# Designing a helical minibinder for a DUF4116 protein

A patch of leucine, isoleucine and tyrosine, interrupted by asparagines and charged side chains, poses a chemical problem: a binder has to cover the greasy surface without stranding the polar groups away from water. The site considered here is such a patch, spread over helices of a DUF4116 domain-containing protein from Streptobacillus moniliformis. All the structures and binding effects that follow are computed, not observed in an experiment.

Target sequence: MDWNNKELVLLEVKKNGWSLKYASDRLKDDKEIVLEAVKRYGGSLNYASNRLKDDEEIVLEAVKKYCWSLEYASDRLKDDEEIILEAVKKNGGSLKYASDRLKNDNNFLLELLELYNIKLYDLIAENI

Starting binder: QSGLTLYEQIMRLFEAFDEIEEEEDEEDEDEFSRLRRLRRYRRFHFRFRRLRRRWRRRLAASQ

The two are predicted to dock like this:
């Protein structure tokens, strides 16, 4: 497998998103490749270039697929309210990866609690 | 003196809730398992709502 061939790598990440691990550094910095990889497995964000770990579209997609991928996002994006709220909506424990600023912002934390109450209300409705 | 920050109280509730994760999905859930899961959701829904209410009042009073 030629891990520097964009067409071959794109086909491979469509089959197995975390195969991004084997891509060349050039292709780990290719937004089309990385976006496809995180669509298949959000944890593929771990293998993206630092530039793409700071890309709002890629990180949001990765977190929507796998909230724990938030760990691999840039510090700037761990300070992004929309991204943190999306991760916490999937699993509250992901809040531990948020910036210290957000962890100390009580107005943000109250918004987060309201979002999680809506999630629990929906889970209750599903199980009646 | 006042105890935990809002973040710390939230994380304690999230940790307790996430500790009781999905059940055995390979096997059919029985009625007791569904009722236990529903009670868990209701208990945590109440606890999250109460925490939110307390801190909303606290922040409003600090204006």
């Amino acid at each position: 497998m030629d891990w520097n061939n964009k067409e071959l790598v794109l086909l491979e990440v469509k089959k197995n998103g975390w195969s991004l691990k084997y891509a060349s550094d050039r292709l780990k910095d290719d937004k089309e490749i990385v976006l496809e990889a995180v669509k298949r497995y959000g944890g593929s964000l771990n293998y993206a270039s630092n530039r793409l770990k700071d890309d709002e579209e890629i990180v949001l997609e990765a977190v929507k697929k796998y909230c724990w991928s938030l760990e691999y996002a840039s510090d700037r994006l761990k300070d992004d309210e929309e991204i943190i709220l999306e991760a916490v909506k999937k699993n509250g424990g992901s809040l531990k990866y948020a910036s210290d600023r957000l962890k100390n912002d009580n107005n943000f934390l109250l918004e987060l609690l309201e979002l999680y109450n809506i999630k629990l209300y929906d889970l209750i409705a599903e199980n009646i | 003196q006042s105890g935990l920050t809002l973040y710390e109280q939230i994380m304690r509730l999230f940790e307790a809730f996430d500790e009781i994760e999905e059940e055995e999905d390979e096997e059919d859930e029985d009625e007791f398992s569904r009722l236990r899961r529903l009670r868990r959701y209701r208990r945590f829904h109440f606890r999250f709502r109460r925490l939110r209410r307390r801190w909303r009042r606290r922040l409003a009073a600090s204006q």

The binder has 63 residues, so every higher residue number below belongs to the target. Two binder helices meet the site. The first presents side chains including Leu6, Phe14 and Phe17, and the second includes Leu38, His45 and Phe48. Each candidate makes one substitution in the working design, meaning the best design so far, and is compared with it.

1. Does His45 to Asp disrupt the binder's association with the target? No, predicted association is essentially unaffected. Histidine, on the second helix, rests against target Asn117, Leu120 and Ile124. Aspartate gives up Ile124 but keeps Leu120 and hydrogen bonds to Asn117, so the polar contact may offset the lost packing. The working design keeps histidine.

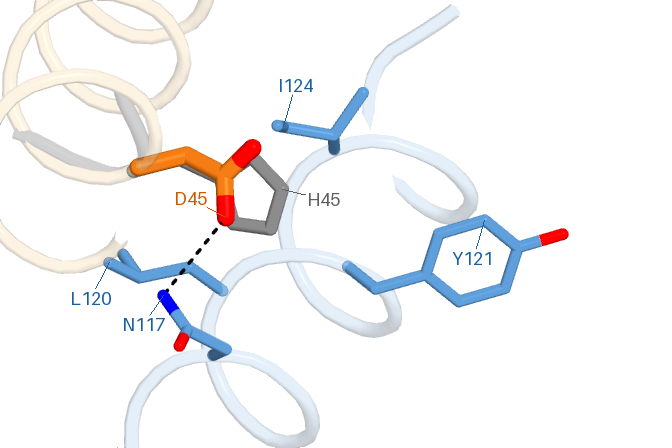
His45 to Asp near target Asn117, Leu120 and Ile124, with the old side chain gray, the new one orange and target residues blue. In every panel, a dashed line is a polar contact in that particular model; the text goes by what most predictions agree on, which may be fewer bonds.

2. What does Leu6 to Val do to complex formation? It is predicted to be strongly disfavoured. Leucine, early in the first helix, touches target Asn106, Leu109 and Leu110. The shorter valine misses Leu110, and binder Leu38 and Tyr41 lose target Ile124. Leucine's reach may help seat the whole binder, and it stays.

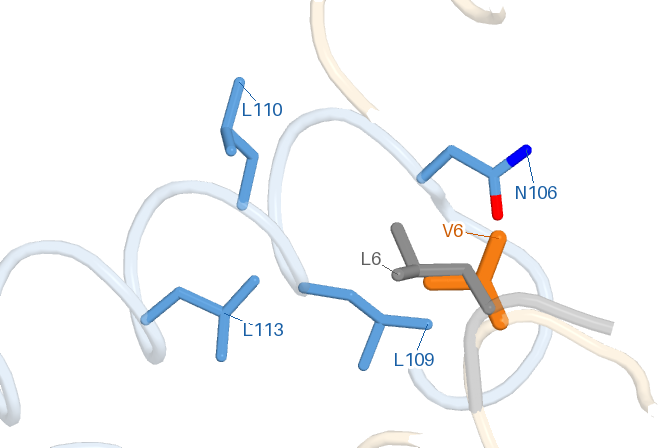
Leu6 to Val, with target Asn106, Leu109, Leu110 and Leu113.

3. Is binding gained or reduced with Phe48 to Ile? Neither; predicted binding is about the same. Phenylalanine lies against target Leu113, Tyr116 and Leu120, while isoleucine holds the first two and trades Leu120 for Asn117. A smaller hydrocarbon seems adequate here, but it offers no advantage and is not adopted.

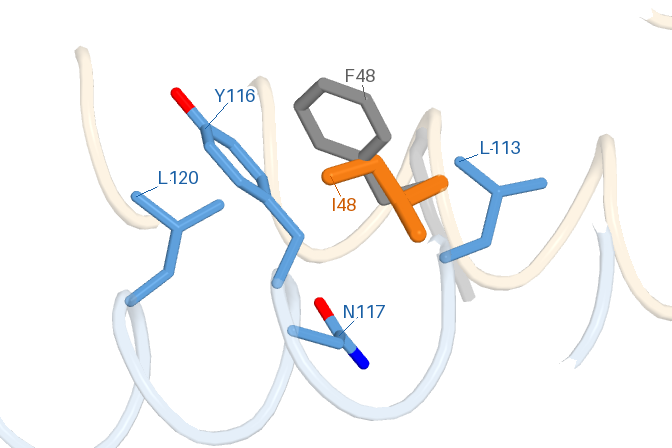
Phe48 to Ile among target Leu113, Tyr116, Asn117 and Leu120.

4. Does Glu24 to Ala disrupt association? No, association is predicted to be promoted. Neither side chain at this first-helix position makes lasting contact with the target. Elsewhere, binder Phe44 meets target Leu120 and binder Arg49 gains a backbone hydrogen bond with Asn117, while Phe14 loses Leu112. Alanine may steady the helix in a very acidic stretch, though no direct contact explains the gain. Ala24 joins the working design.

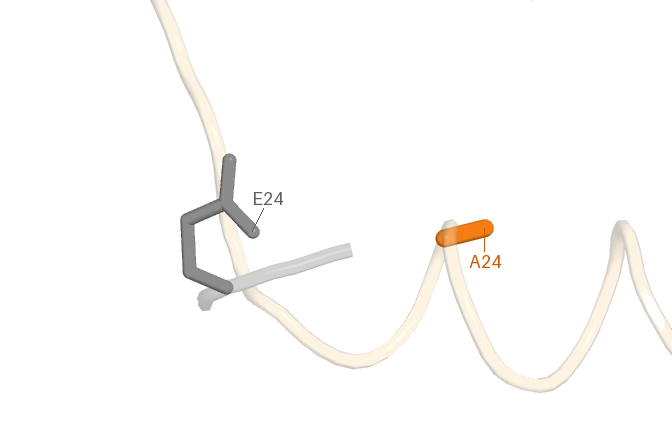
Glu24 to Ala, with the old binder laid onto the new pose and no target residue near enough to draw.

5. How does Arg42 to Glu affect complex formation? It is predicted to be strongly disfavoured. Both side chains touch target Ile124 from the second helix, but the recently gained contacts of binder Phe44 and Arg49 disappear, and Phe17 leaves target Tyr116. The charge reversal may shift how the helices sit, since the local contact alone does not account for the drop.

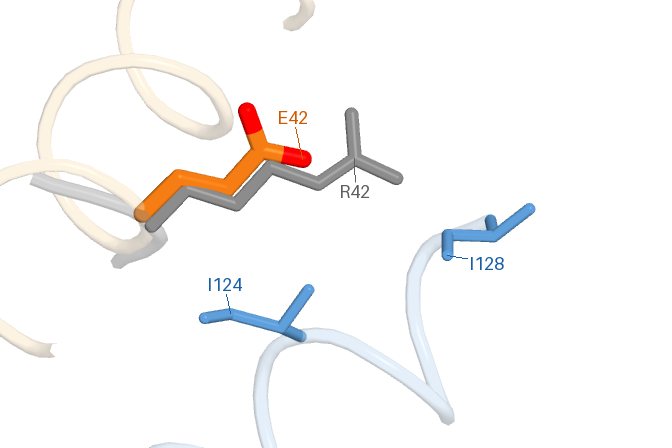
Arg42 to Glu beside target Ile124 and Ile128.

6. Is binding gained or reduced with Glu21 to Arg? Reduced, according to the prediction. Glutamate, on the first helix, only grazes target Leu123. Arginine reaches the backbone of target Lys90 and forms a hydrogen bond, but it also brings positive charge close to Lys119. That repulsion plausibly outweighs the new bond.

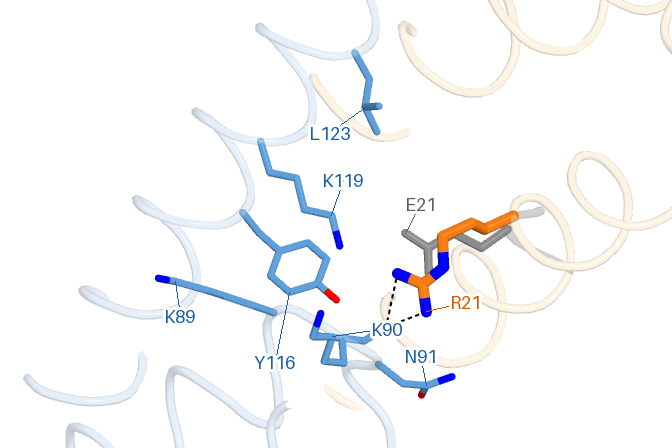
Glu21 to Arg, with target residues including Lys90, Lys119 and Leu123.

7. Does Arg49 to Glu disrupt association? Yes, the modelled association is weaker. Arg49, on the second helix, makes a backbone hydrogen bond with target Asn117, and glutamate also bonds to that residue. However, binder Arg52 no longer packs against target Glu114. Extra negative charge may be unwelcome near this acidic part of the target.

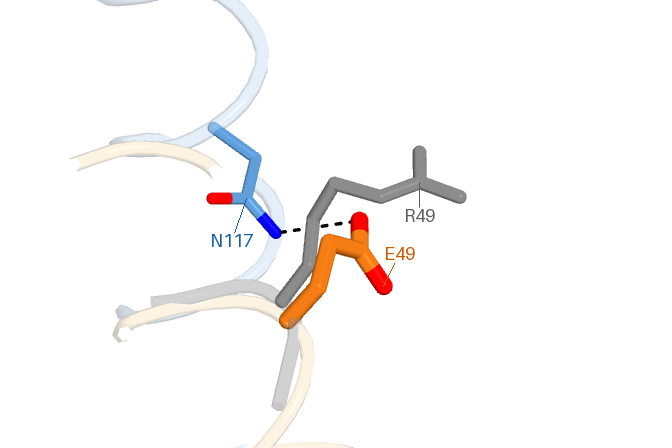
Arg49 to Glu next to target Asn117.

8. What happens to complex formation with Phe48 to Trp? It is predicted to be disfavoured. Tryptophan retains target Leu113, Tyr116 and Leu120, adds Asn117 and hydrogen bonds to the Leu113 backbone. Yet binder Leu6, Phe17 and Leu38 lose target Leu110, Tyr116 and Ile124, respectively. The larger ring seems to make room for itself at the expense of packing across the interface.

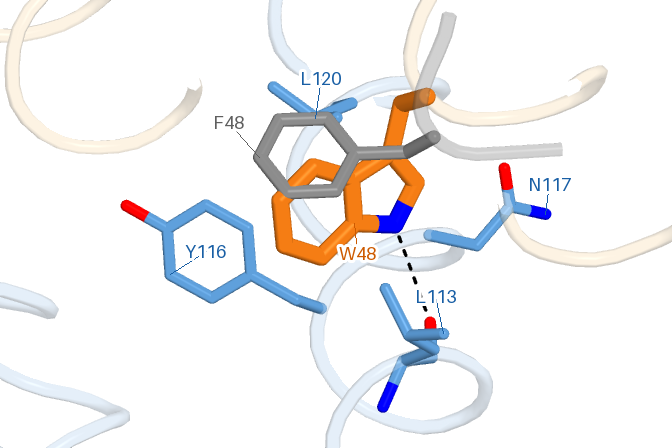
Phe48 to Trp among target Leu113, Tyr116, Asn117 and Leu120.

9. Is binding gained or reduced with Ala16 to Pro? Predicted binding is greatly reduced. Neither residue has a persistent target contact, so the likely cause lies within the binder. Proline lacks the backbone amide hydrogen that a helix needs, and here it could distort the first helix right beside Phe17.

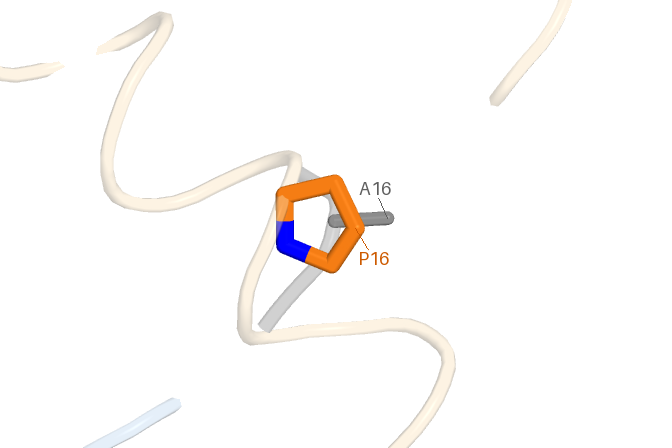
Ala16 to Pro, with no target residue close enough to show.

10. Does Phe14 to Val disrupt association? No, computed association is largely unaffected. The ring meets target Val88, Gly92, Leu95 and Tyr116, whereas valine reaches only Gly92 and Tyr116. The lost contacts may matter little, or a new one between binder Trp55 and target Asn106 may compensate. The working design retains phenylalanine.

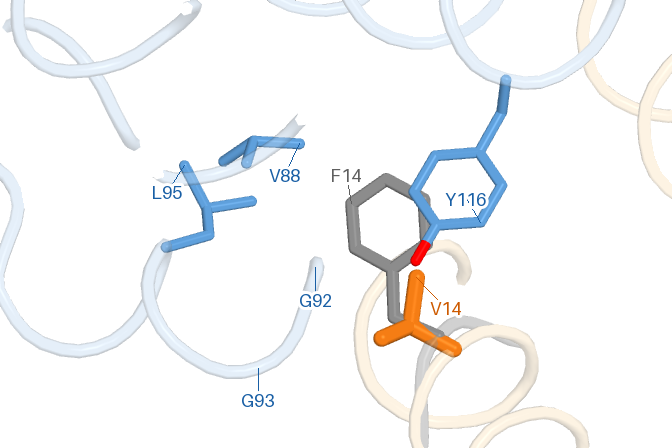
Phe14 to Val, with target Val88, Gly92, Leu95 and Tyr116.

11. How does complex formation respond to Phe17 to Leu? It is predicted to be disfavoured. Leucine touches the same target residues, Tyr116 and Leu120, although binder His45 loses Ile124 and Arg49 loses its bond to Asn117. A broad, flat ring may fit this spot better than a branched chain with the same neighbours.

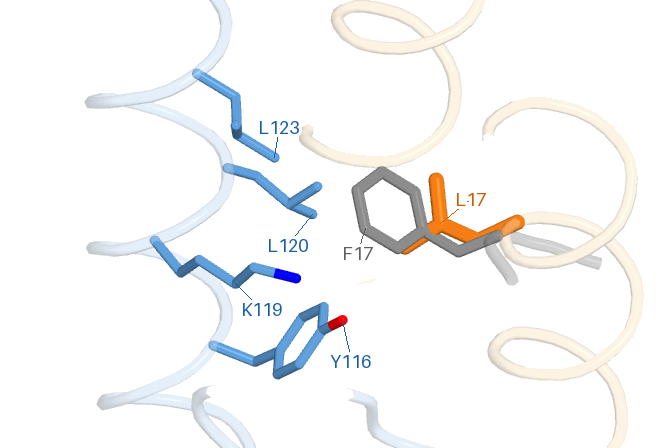
Phe17 to Leu facing target Tyr116, Lys119, Leu120 and Leu123.

12. Is binding gained or reduced with Asp18 to Thr? Reduced, in the model. Aspartate, on the first helix, hydrogen bonds to Asn91 in a target loop, while threonine hardly reaches it. A carboxylate is a good partner for an asparagine amide, and losing that pairing probably explains the decline.

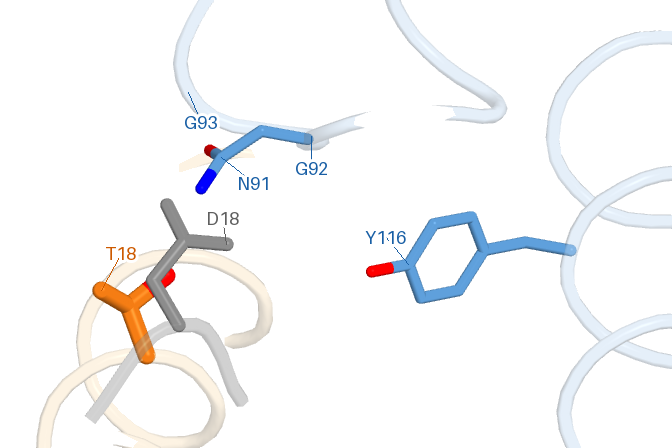
Asp18 to Thr near target Asn91, Gly92 and Gly93.

13. Does Leu38 to Glu disrupt association? Yes, association is predicted to suffer. Leucine covers Ile124, Asn127 and Ile128 at the end of the target chain, and glutamate keeps only Ile128. Binder Tyr41 also loses target Leu123. A charged group is likely a poor replacement for hydrocarbon against these isoleucines.

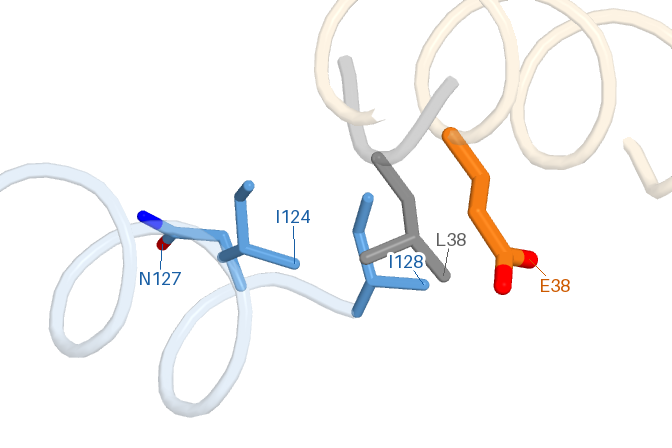
Leu38 to Glu beside target Ile124, Asn127 and Ile128.

14. What does Asp18 to Trp mean for complex formation? It is predicted to be disfavoured. Tryptophan leans against target Asn91 without making aspartate's hydrogen bond, and binder Leu38 loses Ile128. Together with the threonine result, this suggests that the bond itself matters and that extra bulk cannot replace it.

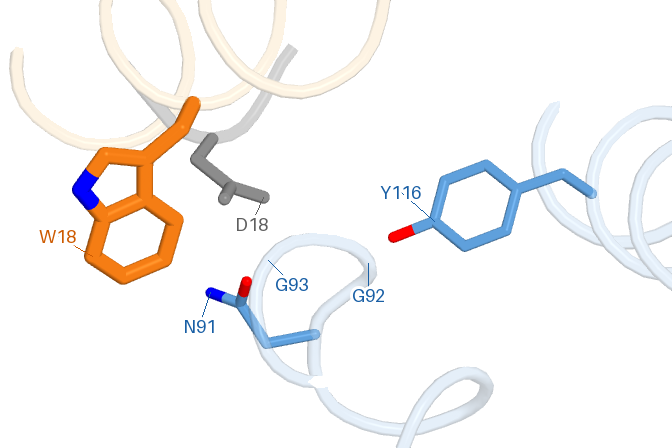
Asp18 to Trp near target Asn91, Gly92 and Tyr116.

15. Is binding gained or reduced with Phe17 to Ile? Computed binding is reduced. Isoleucine keeps target Tyr116 but loses Leu120, and binder Leu38 comes away from Ile124 and Ile128. As with leucine, being hydrophobic appears insufficient at this position without the ring's size and shape.

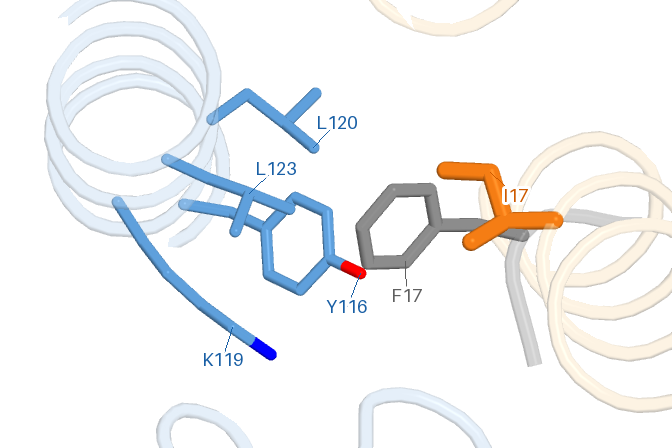
Phe17 to Ile facing target Tyr116, Lys119, Leu120 and Leu123.

16. Does Phe48 to Tyr disrupt association? Yes, predicted association is severely disrupted. Tyrosine forms hydrogen bonds to the target backbone at Leu113 and Asn117 but leaves Leu120. Binder Phe17 loses Leu120 too, and Leu38 loses Ile124 and Ile128. Accommodating the hydroxyl may pull the interface out of register, which fits the tolerance for nonpolar isoleucine and the setback with tryptophan.

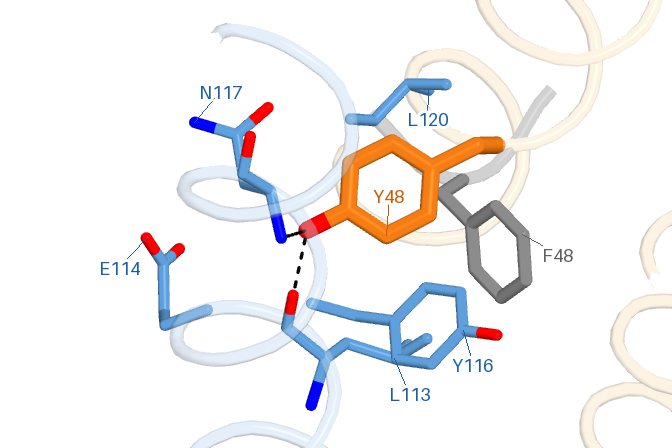
Phe48 to Tyr among target Leu113, Tyr116, Asn117 and Leu120.

17. What is the effect of Phe44 to Leu on complex formation? It is predicted to be favoured. Both side chains contact target Leu120 from the second helix. With leucine, binder Ile10, Met11 and Trp55 also reach target Leu112, Gly93 and Asn106, respectively. The smaller side chain may let both helices settle more snugly. Leu44 joins Ala24 in the working design.

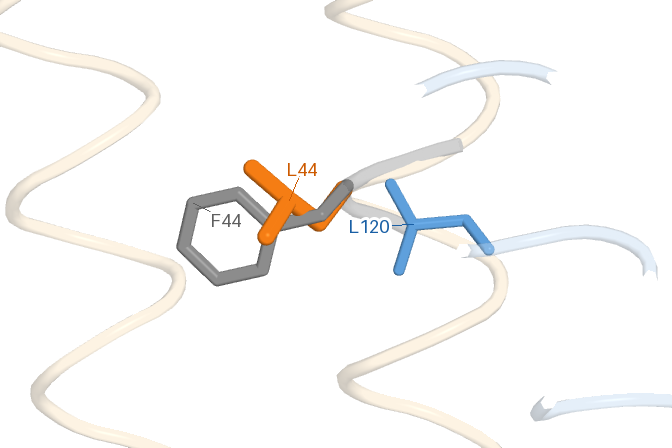
Phe44 to Leu next to target Leu120.

18. Is binding gained or reduced with Glu21 to Val? Neither; it is predicted to be roughly unchanged. Glutamate only brushes target Leu123, and valine makes no lasting contact. The negative charge therefore seems dispensable, suggesting that arginine's trouble came from what it added near target Lys119. The working design keeps glutamate.

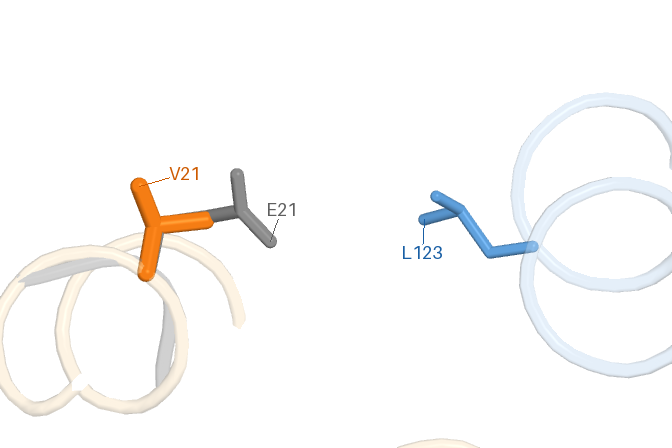
Glu21 to Val near target Leu123.

19. Does Phe17 to Ala disrupt association? Yes, modelled association is much weaker. In the current working design, the ring spans target Tyr116, Lys119, Leu120 and Leu123, while alanine touches only Tyr116. A methyl group probably leaves a gap, which a new salt bridge between binder Glu21 and target Lys119 fails to make up for. Phenylalanine stays.

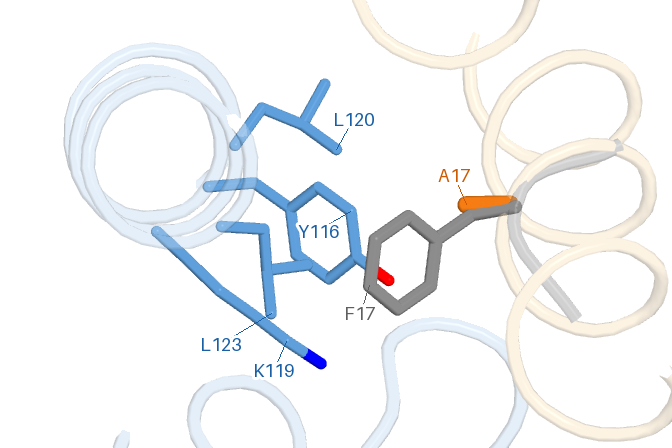
Phe17 to Ala facing target Tyr116, Lys119, Leu120 and Leu123.

The best design overall is candidate 17, which carries Glu24 to Ala and Phe44 to Leu. It is predicted to bind far better than the starting design, and its interface is modelled with confidence.

Final binder: QSGLTLYEQIMRLFEAFDEIEEEADEEDEDEFSRLRRLRRYRRLHFRFRRLRRRWRRRLAASQ

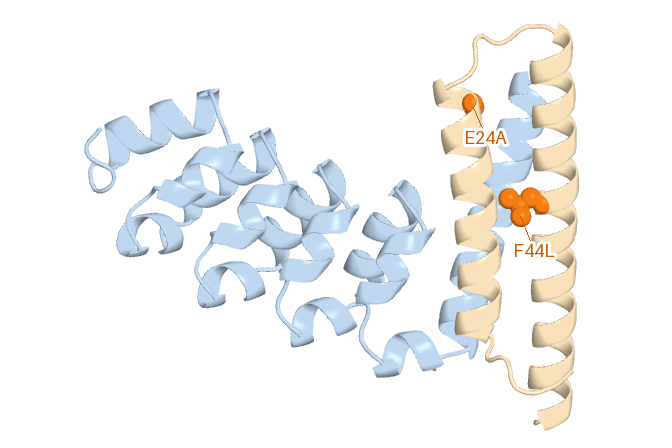
The final complex, with the target pale blue, the binder pale orange and the side chains changed from the start as orange spheres.

The predictions favour a binder that lays a well-fitted hydrophobic face along the target from Leu109 to Ile124. On the binder, that means leucine's reach at position 6, a phenylalanine ring at 17 and a nonpolar side chain such as leucine at 38. Leucine is preferred to phenylalanine at 44, while 48 suits a pure hydrocarbon, either phenylalanine or isoleucine. Around this core, the models favour Asp18 for its hydrogen bond to target Asn91, arginine over glutamate at 42 and 49, and alanine over glutamate at 24, away from the contact surface. There is some freedom as well, with valine tolerated at 14 or 21 and aspartate at 45.

The same predictions argue against shrinking binder residues 6 or 17, placing glutamate at 38, bringing arginine close to target Lys119 or putting proline within the first helix. They also discourage larger rings with polar groups at 48, where new hydrogen bonds come with lost packing elsewhere. On this target, a substitution is best judged by how the whole interface fits afterwards.